# Recognizing the helical face of a GYD domain

A binder approaching this site on a GYD domain-containing protein from Chloroflexota faced a mixed chemical problem. The target's helices presented hydrophobic side chains among lysines and glutamates, so a partner had to cover greasy surface without stranding charges away from water.

The target sequence: MPKYVTLFNFTSQGITEVKTSPGRMKAAKEGIEALGGTMTEFLVTMGRYDGVVSYELPDDETAAMFLLKTGALGFVSTETMRAFDVDEFEGITDKI

The starting binder, a nanobody (VHH): EVQLVESGGGLVQPGGSLRLSCAASGRTFGLDLMGWYRQAPGKGRELVAGIVTDVGITGYADSVKGRFTISRDNAKNTLYLQMNSLRPEDTAVYYCAFRKFVGMFPPPDEDEYWGQGTLVTVSS

Computed backbone of the complex, before any changes:
């Protein structure tokens, strides 16, 4: 199952509601699971980004839809990377 | 306004099966995440299974994969949970919920509707 890492920042709108973030983090796990995926990690961070989410979804189209719905609300802006763990990456390097 | 009524809970032996039903009344337009949740004593409520209806995707918590099946009957406006190979750890109050699916950070005041719950007890 494809893996993704999403970095996010609260927008100006999102930060006004930051006290709701723990509940939203739990709802993110449920949303990912409802799409047949798994959430591995959800961390709030300090610095350039406000947080990071690591997760799996069935395919890139499902991930794209999920991220577009996420962004359309205007609560966060996101940067998302398709990710590979060490074992998956070994499989890729075996082919070069 | 949507009202949800769960049924089908009860006492069952380990390895047994139950089928939960959630009858919805009222308008459900825009509520595209239909799910079953459970709450065991002393624990928080957790997703068990869900359907995102617009895309037709179903998903399951890891603890129930391969044992539980979510389905719906649009004509009857009813959500089902078939629970097979039940374990004592599945003992909980089971709730259905109809919610709007809005991605990673749902708004705090989104429309969501919950049933009153049905108790499932798995005991030898």
């Amino acid at each position: 199952m494809p893996k993704y890492v999403t970095l996010f920042n609260f927008t100006s709108q999102g930060i006004t509601e930051v006290k709701t973030s723990p509940g939203r983090m739990k709802a993110a796990k449920e949303g990912i699971e409802a799409l047949g995926g798994t959430m591995t990690e959800f961390l709030v961070t300090m610095g350039r980004y406000d947080g990071v989410v690591s997760y799996e979804l069935p395919d890139d189209e499902t991930a794209a839809m999920f991220l577009l719905k996420t962004g359309a609300l205007g609560f966060v802006s996101t940067e998302t990377m398709r990710a590979f763990d060490v074992d998956e990456f070994e499989g890729i390097t075996d082919k070069i | 306004e949507v009202q949800l009524v769960e049924s089908g809970g009860g006492l069952v032996q380990p390895g047994g099966s139950l089928r939960l039903s959630c009858a919805a009344s009222g308008r459900t337009f825009g509520l595209d995440l239909m799910g079953w949740y459970r709450q065991a004593p002393g624990k928080g409520r957790e997703l068990v299974a869900g359907i995102v209806t617009d895309v037709g995707i179903t998903g399951y918590a890891d603890s129930v994969k391969g044992r539980f099946t979510i389905s719906r009957d649009n004509a009857k406006n009813t959500l089902y949970l078939q629970m097979n190979s039940l374990r004592p750890e599945d003992t909980a109050v089971y709730y259905c919920a109809f919610r709007k699916f809005v991605g990673m950070f749902p708004p705090p005041d989104e429309d969501e509707y919950w049933g009153q719950g049905t108790l499932v007890t798995v005991s030898s």

All structures were computed, and each effect was inferred by comparing predicted interfaces rather than measured. Numbering runs sequentially along each chain, not by an antibody scheme, and residues belong to the binder unless assigned to the target.

## CDR1 and the CDR3 loop

Leu33 to Val, in CDR1, made the binder stick less tightly in the prediction than the starting design, which served as the current lead. Either side chain only grazed target Ala34, so the contacts did not explain the loss.

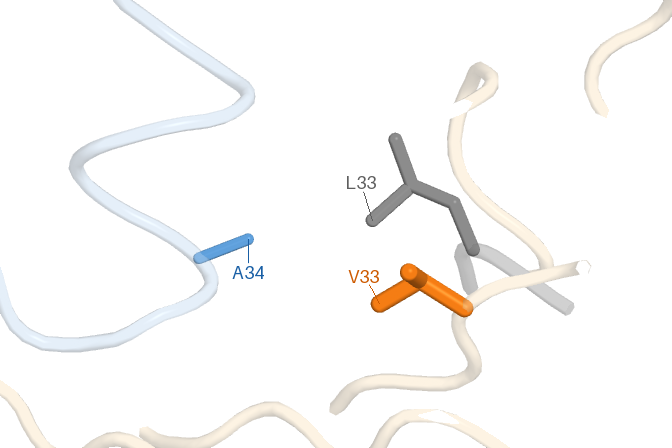
Leu33 to Val beside target Ala34, with the old side chain gray, the new one orange and the target blue. Throughout, dashed lines are the polar contacts of just the one model drawn; the text follows the consensus of the predictions, so the two can differ.

Predicted binding strength for the Met104 to Trp variant was lower than for the current lead. This CDR3 methionine had nestled among target Thr6, Val53, Tyr55, Phe66 and Thr70, with a backbone hydrogen bond to Thr70. The variant could not be placed reliably, perhaps because a rigid indole did not fit where a flexible chain had.

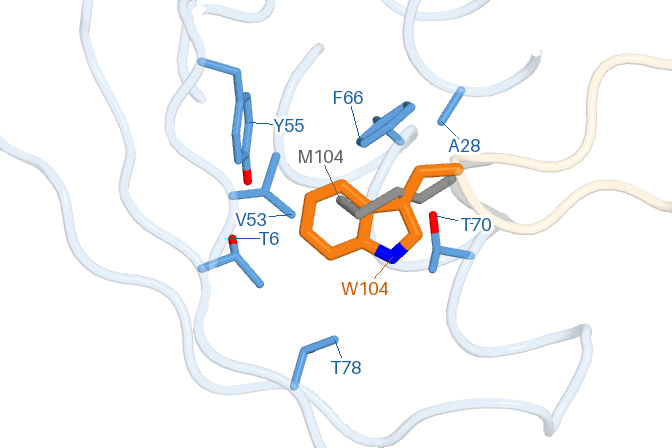
Met104 to Trp, with target Thr6, Val53, Tyr55, Phe66 and Thr70.

With Phe101 to Gly in CDR3, the binder's modelled hold stayed about the same, and the mutation was not kept. The ring had covered target Gly31, Leu35, Phe66 and Lys69, whereas glycine made no lasting contact. Binder Val102 picked up target Phe66, which may have compensated.

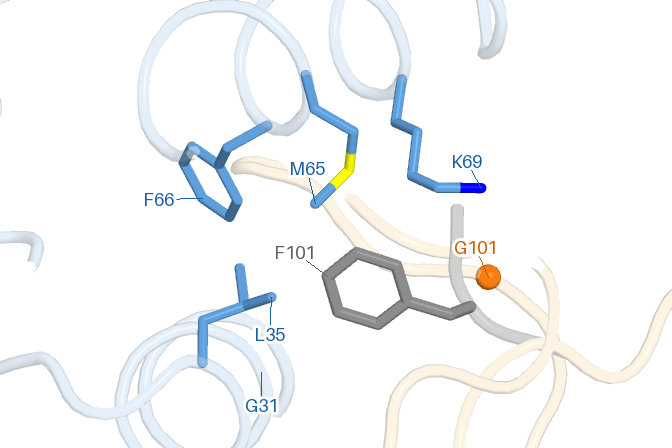
Phe101 to Gly, with target Gly31, Leu35, Phe66 and Lys69.

Pro107 to Tyr, further along CDR3, left the binder predicted to stick much as before, and the current lead stood. Both rings lay against target Leu73 and Phe75, suggesting that this hydrophobic loop patch accepted either shape.

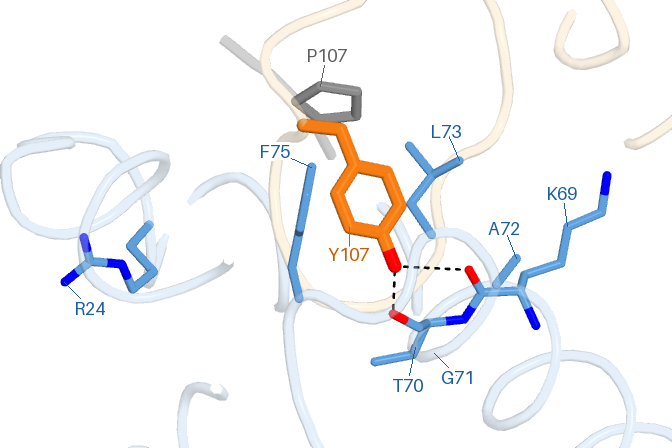
Pro107 to Tyr, with target Leu73, Phe75 and nearby residues.

## The CDR2 and CDR3 contacts

For the variant combining Gly59 to Phe, Gly103 to Phe and Pro108 to Ser, computed binding strength was far below that of the current lead. In CDR2, Gly59 had hydrogen-bonded to target Ala34, backbone to backbone. In CDR3, Gly103 had skimmed target Phe66, Lys69 and Thr70, and Pro108 had rested on target Thr20. No dependable binding geometry emerged. Crowding at the former glycines was plausible, but no single mutation could be blamed.

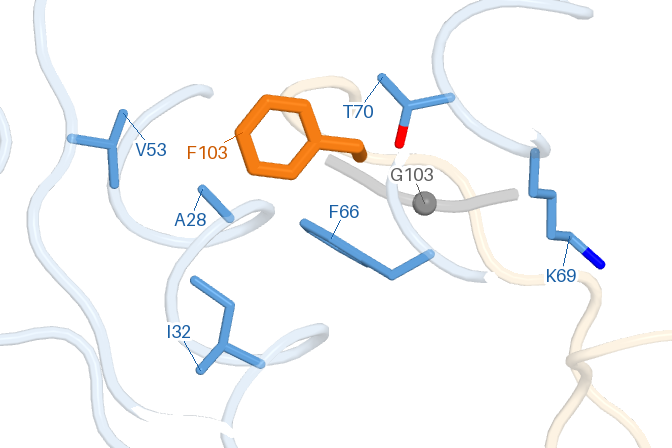
Gly103 to Phe, with target Ala28, Ile32, Phe66, Lys69 and Thr70.

With Phe101 to Ile present, the binder's hold was expected to loosen. The ring had lain across the target's helices, and the variant's position there was uncertain. Since glycine had been tolerated, the branched shape of isoleucine seemed a likelier cause than loss of the ring.

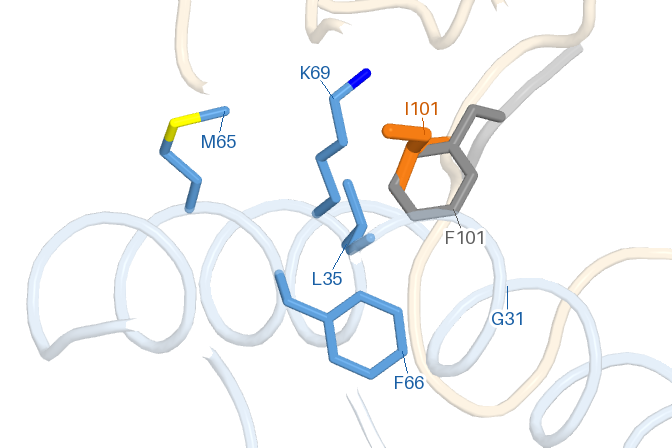
Phe101 to Ile, with target Gly31, Leu35, Phe66 and Lys69.

Together, Ile57 to Leu, Gly59 to His and Gly103 to Ile made the modelled binder stick far less tightly. Ile57 of CDR2 had leaned on target Leu35 and Thr62, but the new contacts could not be assigned with confidence. Both glycines had again gained bulk, although the leucine might also have contributed.

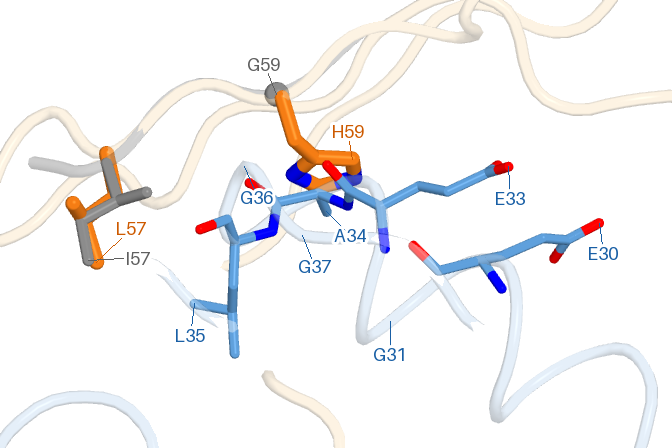
Ile57 to Leu and Gly59 to His, overlaid on the earlier design's pose near target Glu33, Ala34 and Leu35.

## The three loops and the helical face

Computed binding strength for the Met34 to Leu variant was higher, and it became the current lead. Neither residue at this CDR1 position made steady contact with the target. A hydrogen bond appeared between binder Lys65 and target Thr38, so the benefit was probably indirect, perhaps arising from the nanobody's internal packing.

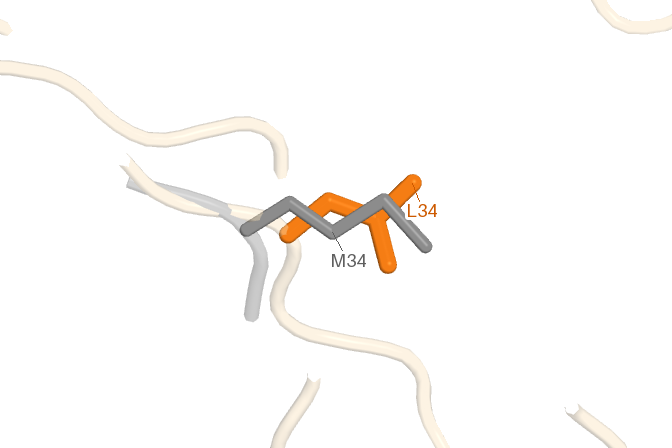
Met34 to Leu, with no target residue near enough to be drawn.

Once Asp54 to Glu, Phe101 to Ile and Gly103 to Ala were present, the predicted hold loosened greatly. In CDR2, Glu54 formed a salt bridge with target Lys69, which aspartate had only brushed, and Ala103 pressed on target Lys69 and Thr70. Ile101, however, met target Leu73 instead of the patch around Gly31 and Leu35, and binder Lys65 lost its hydrogen bond. CDR3 had apparently shifted, at a cost the new contacts did not repay.

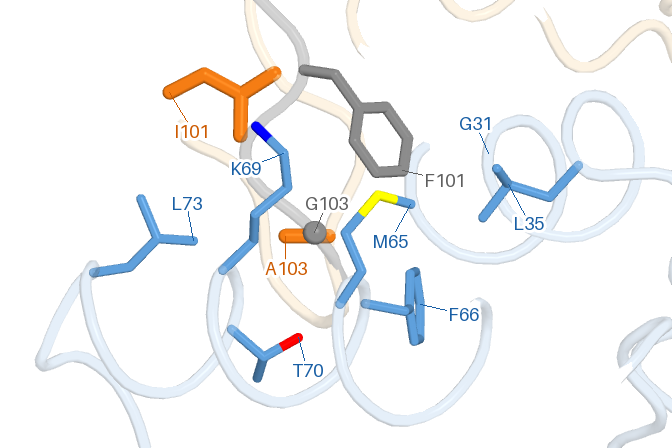
Phe101 to Ile and Gly103 to Ala, with target Gly31, Leu35, Lys69, Thr70 and Leu73.

Val52 to Asp, Val102 to Pro and Phe105 to Trp left predicted binding about as tight as before, and were not kept. In CDR2, Asp52 retained target Leu35, gave up Ala34 and paired with Lys69. In CDR3, Pro102 settled on target Ala27 and Gly31, while Trp105 added target Thr20, Val44 and Phe75 to the phenylalanine's contacts. The loss of the Lys65 hydrogen bond and of Pro106's contact with target Ala27 may have offset these gains.

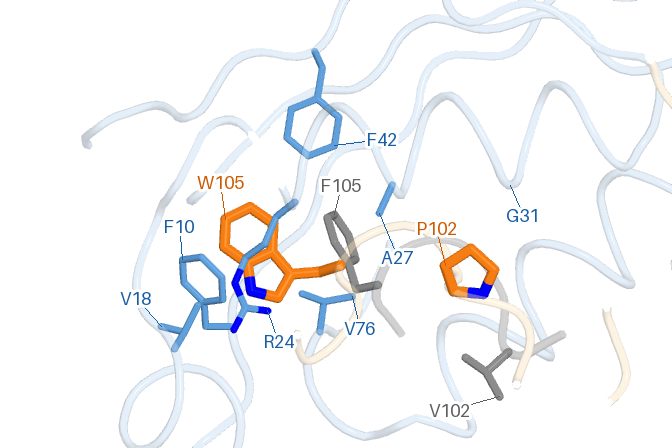
Phe105 to Trp and Val102 to Pro, with target Phe10, Arg24, Ala27, Gly31 and Phe42.

Modelled binding strength for the Thr58 to Ser variant exceeded that of the current lead, which it replaced. This CDR2 threonine had lightly touched target Ala34, Leu35 and Gly36, and serine, a methyl group smaller, brushed only Ala34 and Gly36. These contacts left the gain unexplained.

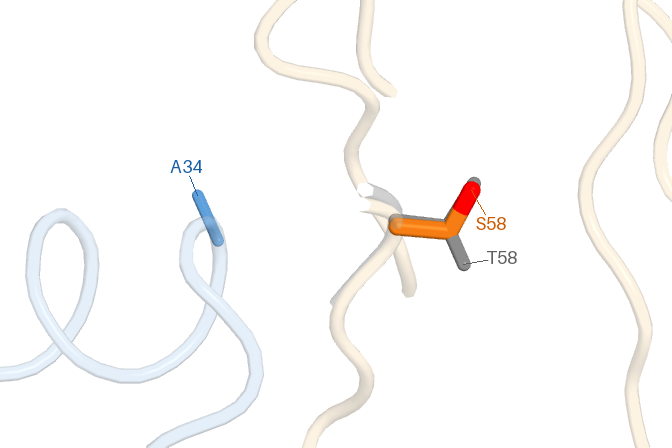
Thr58 to Ser beside target Ala34.

With Ile57 to Lys, Phe101 to Tyr and Pro106 to Lys, the computed hold tightened, and all were carried forward. Lys57 still lay against target Leu35 and Thr62 and added a salt bridge to target Asp59, as suits a hydrocarbon chain with a charged tip. Tyr101 stayed on target Gly31, Leu35 and Lys69 and hydrogen-bonded to the Gly31 backbone. Lys106 scarcely reached target Ala27, where proline had rested. Elsewhere, Asp54 paired with target Lys69, and Phe105 left target Phe8, Phe10 and Phe42. The new polar bonds plausibly helped, but the credit belonged to the set.

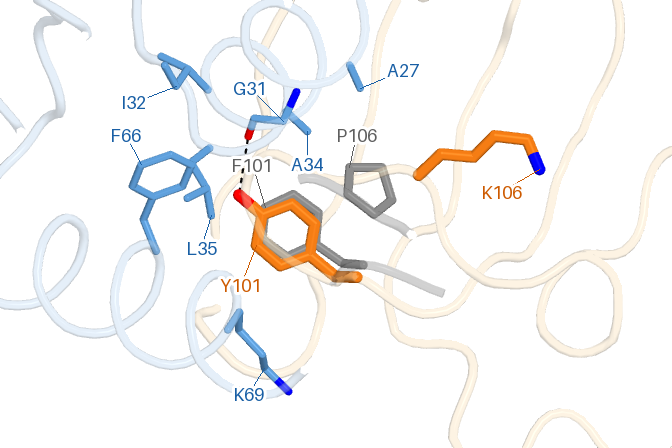
Phe101 to Tyr and Pro106 to Lys, with target Ala27, Gly31, Leu35 and Lys69.

## Around target Lys69 and Thr70

Put simply, Asp32 to Asn made the binder stick less tightly in the prediction. The CDR1 aspartate had formed a salt bridge with target Lys69, whereas the neutral amide found no steady partner. Because the two are similar in size, charge was the likely difference.

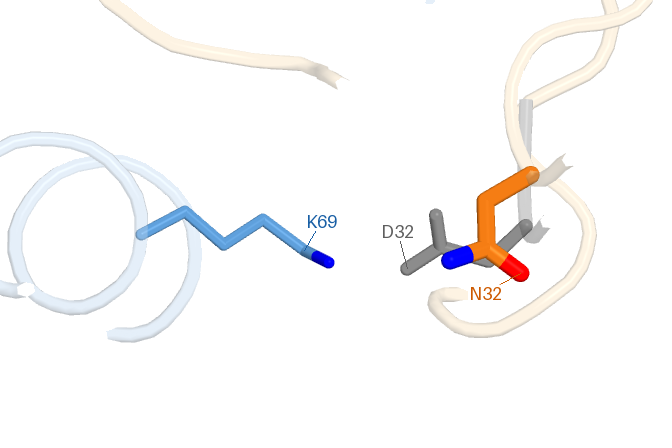
Asp32 to Asn beside target Lys69.

For the variant with Leu33 to Ile, Val52 to Thr and Val102 to Ile, expected binding strength was far lower than for the current lead. Ile33 drew closer to target Ala34, and Thr52 kept valine's contacts. Ile102 moved from target Leu73 onto Gly31, Leu35, Phe66 and Lys69, while binder Tyr101 lost its hydrogen bond and met target Leu73. The neighbours seemed to have traded places, and the Asp54 salt bridge also disappeared.

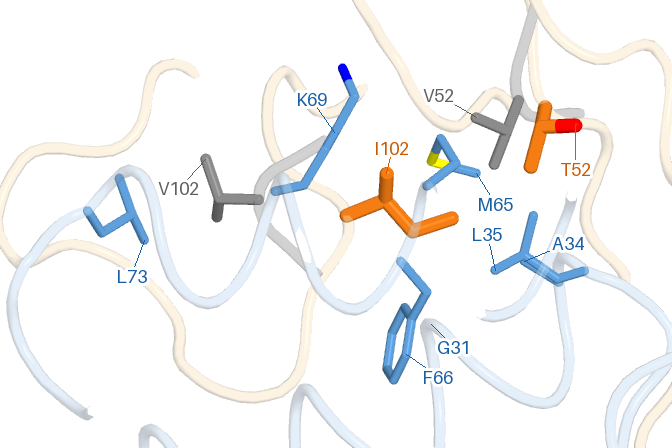
Val102 to Ile and Val52 to Thr, with target Gly31, Ala34, Leu35, Phe66 and Leu73.

With Gly103 to His alone, the modelled hold loosened sharply. Glycine had sat between the target's helices, just touching Ala27, Gly31, Phe66, Lys69 and Thr70. Histidine lay against target Thr70 and Leu73, binder Val102 lost target Leu73, and framework Leu47 lost its backbone hydrogen bond to target Glu30. The gap was probably too narrow for the ring.

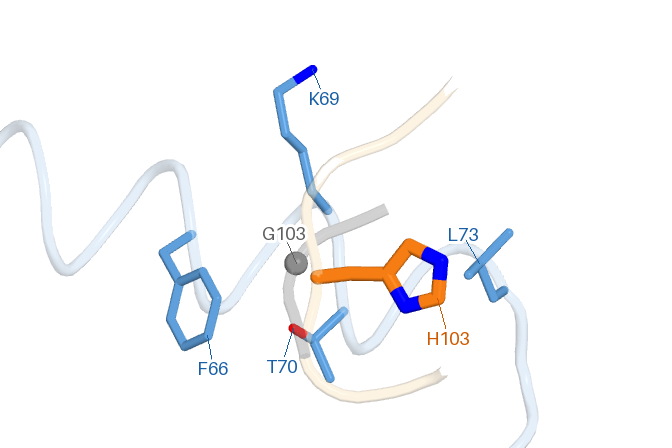
Gly103 to His, with target Phe66, Lys69, Thr70 and Leu73.

Ser58 to Thr, Tyr101 to Phe and Met104 to Leu were together predicted to make the binder stick far less tightly. Thr58 made only glancing contact, and Phe101 regained target Met65 and Phe66 but lacked the hydrogen bond to Gly31. Leu104 kept target Ala28, Phe66 and Thr70, yet lost target Phe8 and the backbone hydrogen bond with Ala28. The missing bonds and shorter reach may have mattered, but their effects could not be separated.

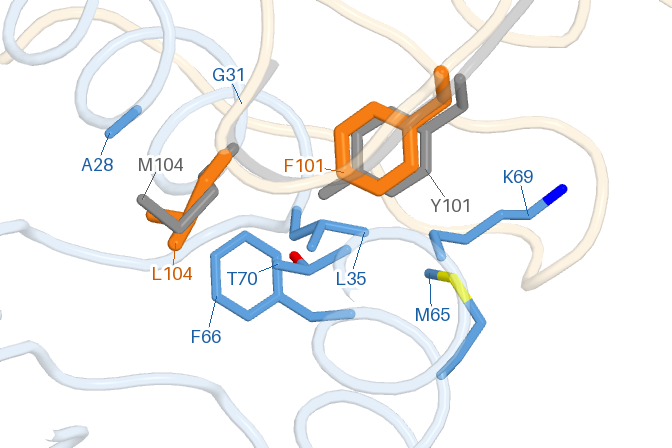
Met104 to Leu and Tyr101 to Phe, with target Ala28, Gly31, Phe66 and Thr70.

## The whole interface

The best design carried Met34 to Leu, Ile57 to Lys, Thr58 to Ser, Phe101 to Tyr and Pro106 to Lys. Its interface was modelled with confidence, and its predicted binding was far stronger than at the start.

Its sequence: EVQLVESGGGLVQPGGSLRLSCAASGRTFGLDLLGWYRQAPGKGRELVAGIVTDVGKSGYADSVKGRFTISRDNAKNTLYLQMNSLRPEDTAVYYCAFRKYVGMFKPPDEDEYWGQGTLVTVSS

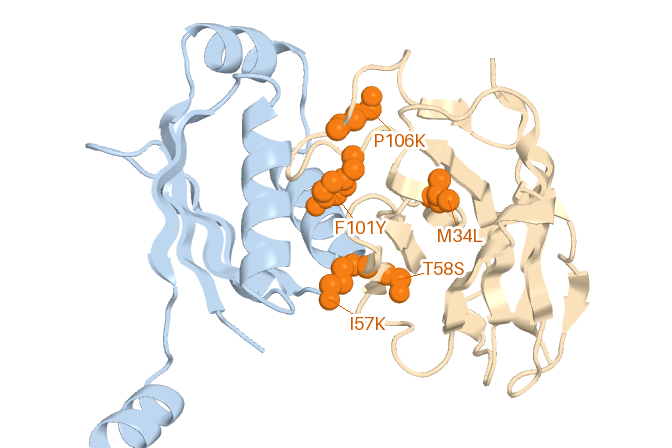
The final complex, with the target pale blue, the binder pale orange and the mutated side chains as orange spheres.

The predictions favored a CDR3 that fitted closely against the target's helices, with glycine at 103, flexible methionine at 104 and hydrophobic residues at 102 and 105. Around this core, they favored a negative charge at binder position 32 facing target Lys69 and, as part of one set, Tyr101 bonding to target Gly31 and Lys57 reaching target Asp59. Binder Leu47, Val52 and Val55 covered the region around target Ala34 and Leu35, while binder Leu34 and Ser58 helped with little or no direct contact.

They disfavored valine at 33, a neutral amide at 32, isoleucine at 101 and tryptophan at 104. Every variant that replaced Gly103 fared far worse, as did those replacing Gly59, although the latter was never changed alone. Added contacts generally brought no predicted benefit when they displaced Tyr101 or Phe101 from the target's helical face.